# Designing a minibinder against a bacterial DUF1330 protein

A tryptophan offers its broad, flat ring from one helix of our target, a bacterial DUF1330 domain-containing protein. The site around it takes in neighboring helices and a stretch of β-strand.

The target sequence: MNFANKVKKKGNKTMPVYMVMEARVRNQTKYTRYVEGLSSILTDYGGRYLVRGGRTIPLNEGLKPERRQPGLFIILEFPSEVSLRRCLTSNEYREIWPLCHEGAETRAFLLEGEIP

The starting design, an 86-residue minibinder: SLKAEFRIAYGEFRLIKLMIEHWGEQLRKNPDNKDARKMFRLAKKVFKRILRELKRLFAELRRRGLVDEEAAEQFREALELEKKYS

Predicted complex (target, then binder):
Amino acid sequence: MNFANKVKKKGNKTMPVYMVMEARVRNQTKYTRYVEGLSSILTDYGGRYLVRGGRTIPLNEGLKPERRQPGLFIILEFPSEVSLRRCLTSNEYREIWPLCHEGAETRAFLLEGEIP
Amino acid sequence: SLKAEFRIAYGEFRLIKLMIEHWGEQLRKNPDNKDARKMFRLAKKVFKRILRELKRLFAELRRRGLVDEEAAEQFREALELEKKYS
């Protein structure tokens, strides 16, 4: 796939996008396989990790923890929504996405790099 | 806040929409594609959870008089996807 040529056709209109995922791991083996699989395909689609499952440290919850334990966070950066779409709809991602669902309770959402 | 929760759920919707549209189109083109069917079914399952949450949050925003034009349009988009791929 020559996605770089399509991005160049859009010029300065492409904005970075971020995929934020919070995961509450239930099966570490399956979740680890998902993360390893994702790592192996990201660069093919211009993606990169900004945050890779480090410990979550609440800033405003000094005395009372969340009723639910906080999950692990992953933040990915892609050069455009097109790049993110190609990654998520790739055959490589298809092979690993069920592992994410089977291994963790997850929420994943898109953030754009532009602030209104 | 309630508006922030809605915005996050809409962000979830935007991601799952990419999956539904892609695998739905693949399945439309090739109805015997087992991989597309599996992915489409999983994506729809995730979408149903997200939509349920969007409906709950939107109803609460409405009850409190907090629906703005952006939230209304975003909710309409989600309902349109449900209608198209229900």

The binder's first helix lies along the target strand from Arg107 to Glu112 and reaches across to the helices. Its second helix faces that tryptophan, Trp97. Every structure and outcome here is computed, and none has been checked by experiment.

Each step makes one or more swaps in the baseline, the best design so far, and is compared with it.

## 1. What does alanine do at position 15?

Swapping leucine 15 to alanine puts the design far behind in the prediction. The binder's Leu15 rests against Ala108, Phe109 and Leu110 on the target strand, while alanine only grazes Ala108 and Leu110. A lone methyl group probably leaves this hydrophobic patch underfilled.

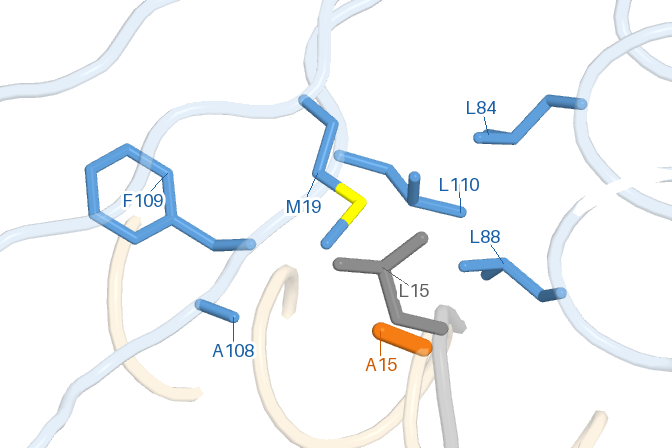
Leucine 15 to alanine near target Ala108, Phe109 and Leu110, with the old side chain gray, the new one orange and target residues blue. Here and below, any dashes link polar atoms that lie close in one sampled model; the text follows the consensus of the predictions, so the two can differ.

## 2. How do swaps at 11, 14 and 22 fare together?

Glycine 11 to isoleucine, arginine 14 to histidine and histidine 22 to asparagine make a much poorer predicted binder, with no reliable placement on the target.

In the baseline, Gly11 hydrogen-bonds backbone to backbone with target Leu110, Arg14 forms salt bridges with target Glu81 and Glu112, and His22 hydrogen-bonds to the backbone of target Thr89. Disturbing any of these could be responsible.

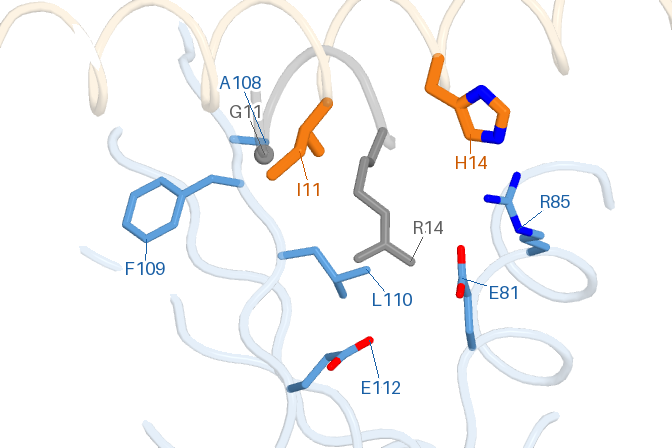
Glycine 11 to isoleucine and arginine 14 to histidine, near target Glu81, Leu110 and Glu112.

## 3. What about serine at position 15?

The predicted effect of leucine 15 to serine is strongly negative. The binder no longer has a convincing position on the target. Serine is polar as well as small, and together with step 1 this suggests that the patch around target Phe109 and Leu110 needs hydrophobic bulk.

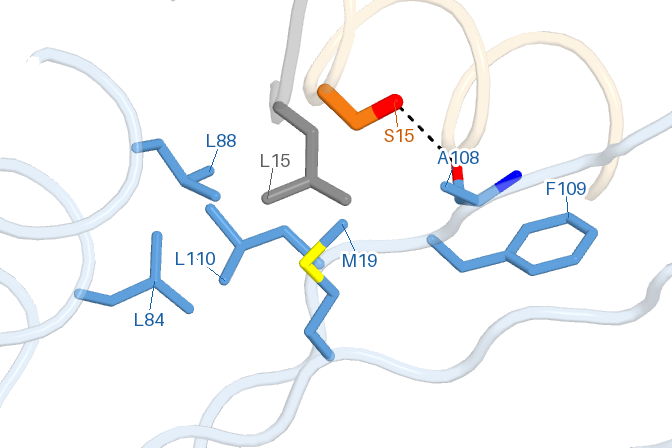
Leucine 15 to serine, beside target Ala108, Phe109 and Leu110.

## 4. What happens when 14, 18 and 46 change at once?

With arginine 14 to threonine, leucine 18 to glutamine and valine 46 to proline, the design ranks far lower, and its docking is uncertain.

Threonine lacks the charge for Arg14's salt bridges. Glutamine adds polarity where Leu18 leans on target Arg85, and proline may distort the second helix where Val46 meets target Trp97. Their separate costs are unknown.

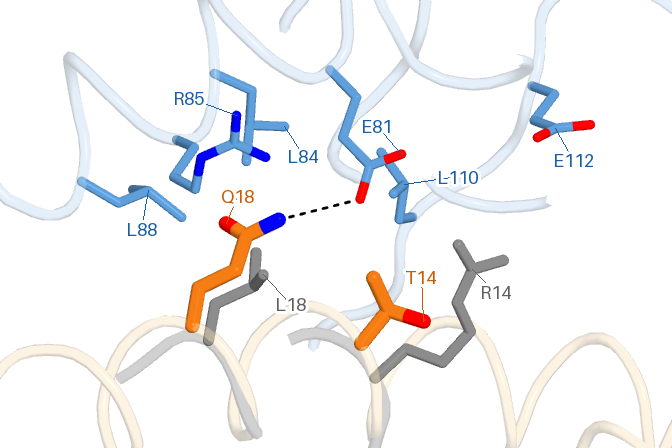
Leucine 18 to glutamine and arginine 14 to threonine, near target Glu81, Arg85 and Glu112.

## 5. How does a new set of residues at 8, 12 and 18 perform?

Isoleucine 8 to valine, glutamate 12 to methionine and leucine 18 to phenylalanine come out far behind in the prediction. No dependable complex emerges.

Valine shortens the side chain lying against target Phe109, methionine removes the charge that pairs with target Arg107, and phenylalanine adds a ring beside target Arg85. This step alone cannot tell us which swap hurts.

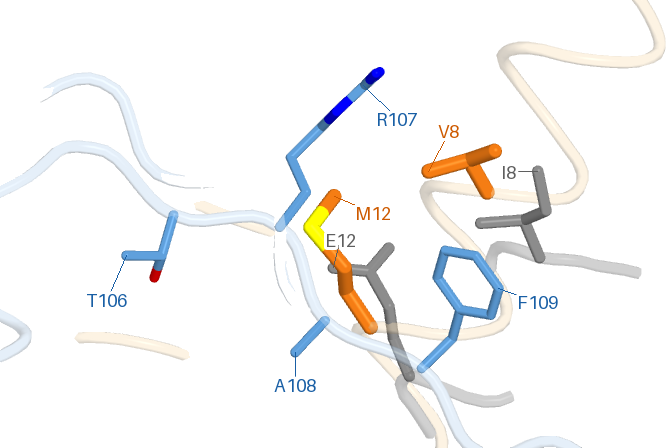
Glutamate 12 to methionine and isoleucine 8 to valine, near target Arg107 and Phe109.

## 6. What does a charge do at position 8?

Changing isoleucine 8 to glutamate gives a much poorer predicted binder. Glutamate still touches target Phe109, but a carboxylate is likely a worse partner for that ring than isoleucine's hydrocarbon. Farther away, the binder's Val46 loses contact with target Trp97.

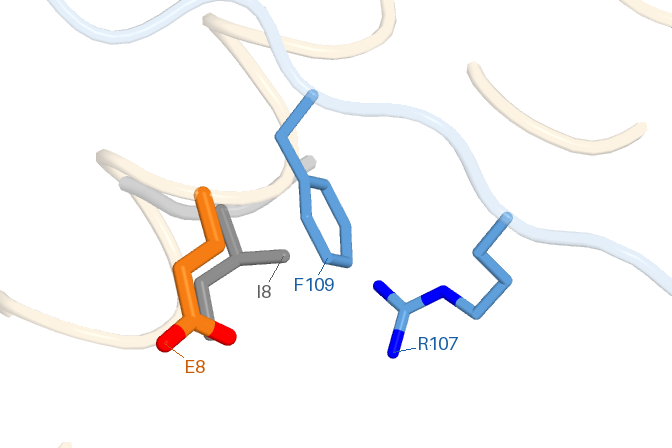
Isoleucine 8 to glutamate, with target Arg107 and Phe109.

## 7. What comes of exchanging charged residues at 12, 38 and 53?

Glutamate 12 to lysine, lysine 38 to arginine and glutamate 53 to aspartate have a large negative predicted effect, leaving the binder's placement in doubt.

The binder's Lys38 only brushes target Pro98, and its Glu53 has no consistent partner on the target. Suspicion falls on position 12, where a salt bridge with target Arg107 would give way to repulsion, though that swap is not tested alone.

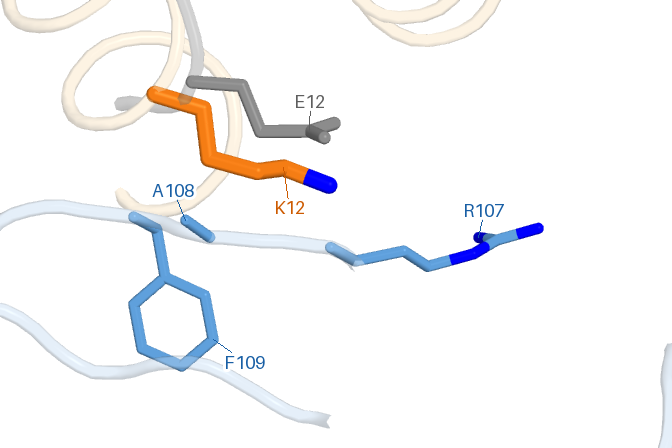
Glutamate 12 to lysine, near target Arg107, Ala108 and Phe109.

## 8. How does lysine fare at position 19?

The swap of methionine 19 to lysine ranks lower than the baseline. The binder's methionine nestles among target Leu88, Tyr93 and Trp97. Lysine keeps Leu88 and Trp97 but loses Tyr93, and the binder's Val46 parts from Trp97. The likely cost is bringing a charge into hydrophobic surroundings.

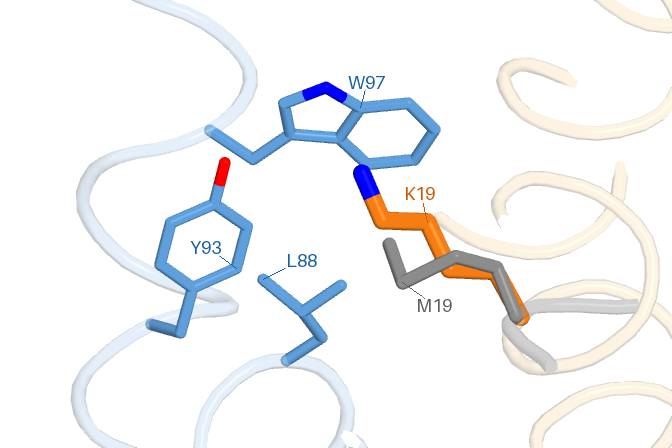
Methionine 19 to lysine, among target Leu88, Tyr93 and Trp97.

## 9. What does alanine do at position 46?

Valine 46 to alanine leaves the design far behind in the prediction, without a trustworthy binding arrangement. Valine sits against target Trp97, but that modest contact hardly explains so large a drop. It may also support the binder's own helix packing.

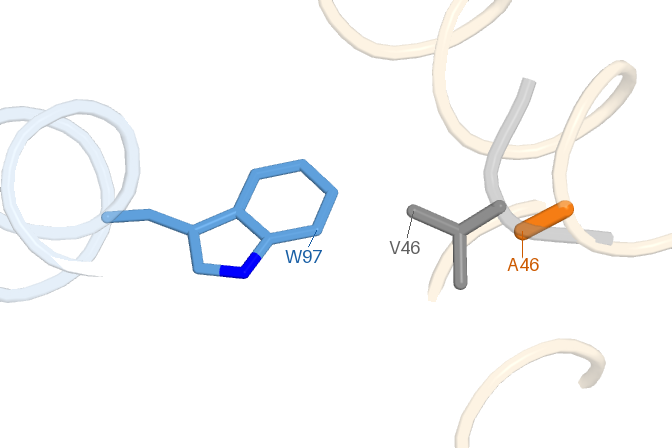
Valine 46 to alanine, next to target Trp97.

## 10. What is the joint effect of swaps at 14, 35 and 39?

Arginine 14 to lysine, aspartate 35 to lysine and methionine 39 to alanine yield a poorer predicted binder.

Lys14 stays positive yet fails to hold the salt bridges with target Glu81 and Glu112. Lys35 trades the salt bridge with target Arg94 for one with target Glu95, bringing its charge close to the arginine's. Ala39 still touches Arg94 but not Trp97. Elsewhere, the binder's Trp23 picks up target Ser90, and Val46 loses Trp97. The disrupted charge pairs are a plausible cause, but no swap is isolated.

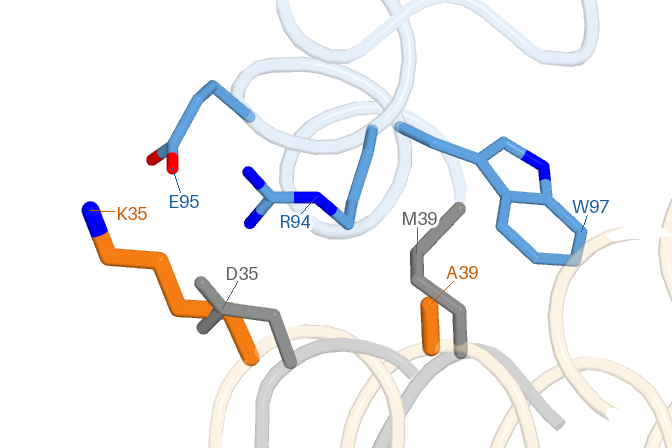
Aspartate 35 to lysine and methionine 39 to alanine, near target Arg94, Glu95 and Trp97.

## 11. What about valine at position 35?

On its own, aspartate 35 to valine ranks far lower. Valine remains against target Arg94 but cannot form a salt bridge, and the binder's Val46 again loses Trp97. Charge pairing seems to matter here, and the substitute bridge to Glu95 may have cushioned the smaller drop in step 10.

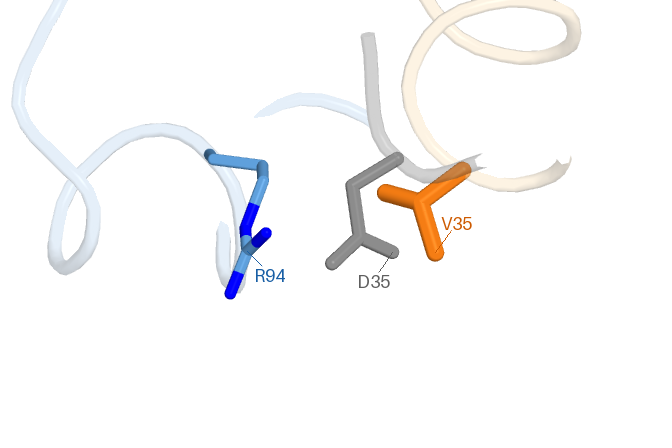
Aspartate 35 to valine, beside target Arg94.

## 12. How do larger residues at 11, 22 and 35 perform?

The predicted effect of glycine 11 to leucine, histidine 22 to tyrosine and aspartate 35 to glutamine is sharply negative.

Leu11 touches target Phe109, but the backbone hydrogen bond to target Leu110 disappears, as does Leu15's contact with that residue. Perhaps the added side chain props the helix off the strand. Tyr22 preserves histidine's interactions with target Thr89, while Gln35 meets target Arg94 without a salt bridge, and Val46 loses Trp97. Positions 11 and 35 are both suspects.

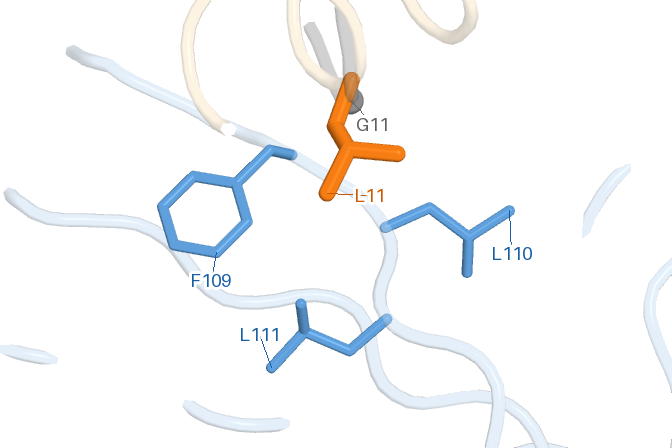
Glycine 11 to leucine, near target Phe109, Leu110 and Leu111.

## 13. What does a shorter acid do at position 12?

Glutamate 12 to aspartate comes out well behind in the prediction, a large drop. Aspartate still touches target Arg107 and gains a backbone hydrogen bond with target Ala108, but the salt bridge is gone.

The binder appears to shift. Its Arg14 loses Glu112 and its Leu15 loses Leu110, while Leu18 gains Thr89, Val46 gains His101 and Arg49 moves away from Arg107's like charge. Reach apparently matters as well as charge.

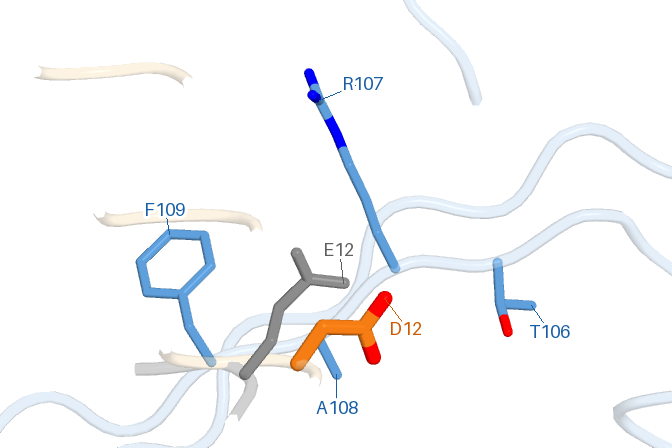
Glutamate 12 to aspartate, near target Arg107, Ala108 and Phe109.

## 14. How does an aromatic ring fare at position 42?

Leucine 42 to phenylalanine makes a far poorer predicted binder. Leucine fits against target Trp97, Pro98 and His101, whereas phenylalanine keeps only Trp97 and His101. The rigid ring may be the wrong shape for this nook, though the contacts alone don't account for the size of the loss.

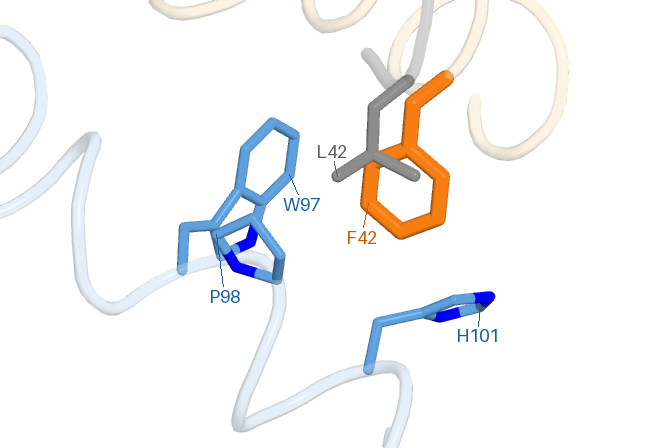
Leucine 42 to phenylalanine, with target Trp97, Pro98 and His101.

## 15. How does the same ring fare at position 18?

Leucine 18 to phenylalanine comes out ahead in the prediction and becomes the new baseline. Where leucine rests on target Arg85, phenylalanine spreads across Glu81, Leu84 and Arg85, probably covering more of their nonpolar surface.

This swap was also part of step 5, so that loss likely stems from the changes at 8 and 12, or from the combination.

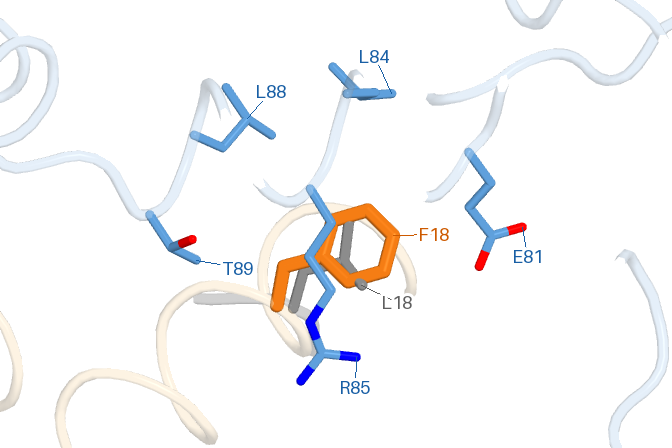
Leucine 18 to phenylalanine, near target Glu81, Leu84 and Arg85.

## 16. What happens when 8, 9 and 12 change together?

Isoleucine 8 to methionine, alanine 9 to proline and glutamate 12 to valine rank far below the new baseline. The model finds no convincing fit.

Valine cannot replace Glu12's salt bridge with target Arg107, and methionine alters the shape facing target Phe109. Ala9 has no regular target contact, but proline could bend the helix there. All three may contribute.

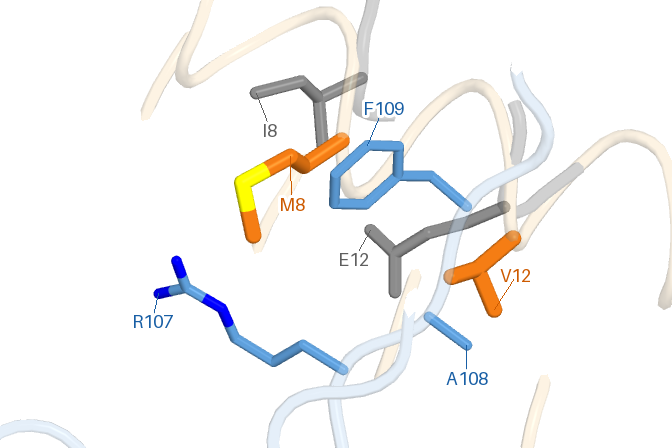
Glutamate 12 to valine and isoleucine 8 to methionine, near target Arg107 and Phe109.

## 17. What is the joint effect of swaps at 19, 38 and 39?

Methionine 19 to proline, lysine 38 to glutamine and methionine 39 to alanine give a better predicted binder, and all three are kept.

Pro19 holds on to target Trp97 but gives up Leu88 and Tyr93. Ala39 keeps target Arg94 while releasing Trp97 and Pro98, and Val46 also leaves Trp97. Neither residue tried at 38 in this comparison engages the target consistently. These thinner contacts don't explain the gain, and no single swap can claim it. They do suggest that lysine's trouble in step 8 was its charge more than the loss of Tyr93.

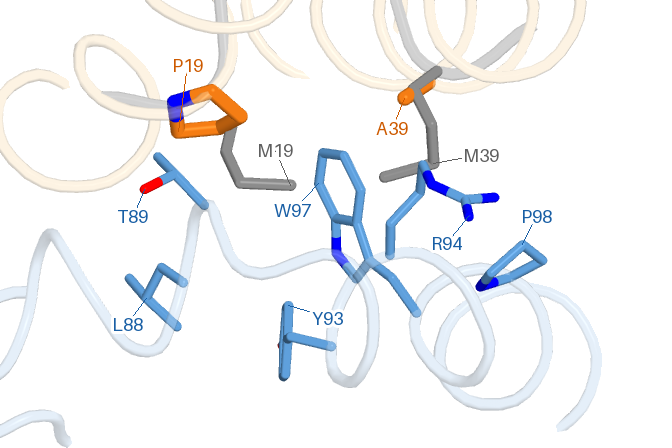
Methionine 19 to proline and methionine 39 to alanine, near target Leu88, Tyr93, Arg94 and Trp97.

## What this target wants from a binder

The best design comes from step 17 and carries Phe18, Pro19, Gln38 and Ala39. It ranks far higher than the start, with a confidently predicted interface.

Its sequence: SLKAEFRIAYGEFRLIKFPIEHWGEQLRKNPDNKDARQAFRLAKKVFKRILRELKRLFAELRRRGLVDEEAAEQFREALELEKKYS

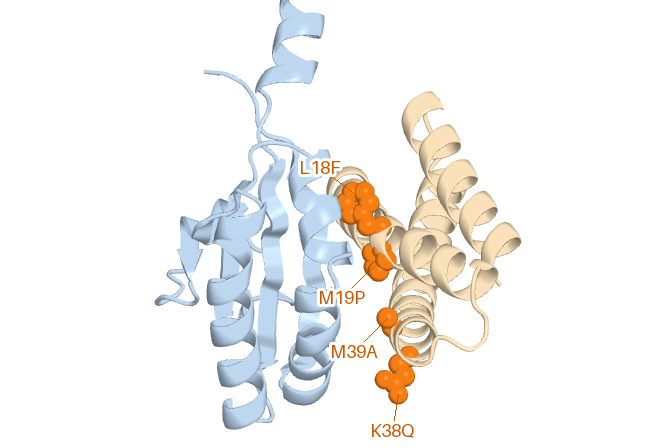
The final complex, with the target pale blue, the binder pale orange and side chains that differ from the start as orange spheres.

Along the target strand, the predictions favor hydrophobic side chains: Ile8 against Phe109, and Leu15 against Ala108, Phe109 and Leu110, reaching the target's Met19 and Leu84 in the final model. Glycine at 11 preserves the close backbone approach to Leu110, although its replacements were only tried in groups.

They also favor complementary charges with enough reach: binder Glu12 for Arg107, Asp35 for Arg94 and, on less direct evidence, Arg14 for Glu81 and Glu112.

Against the target helices, the preferred arrangement has a ring at binder position 18 over Glu81 and Arg85, with His22 at Thr89 and Trp23 at Arg94. The binder's Ile16, Pro19, Leu42 and Ala43 give Trp97 a nonpolar surround. Val46 is worth keeping even though it no longer touches that ring.

The predictions argue against shrinking 15 or 46, putting glutamate at 8 or lysine at 19, shortening the acid at 12, making 35 hydrophobic, or placing phenylalanine at 42.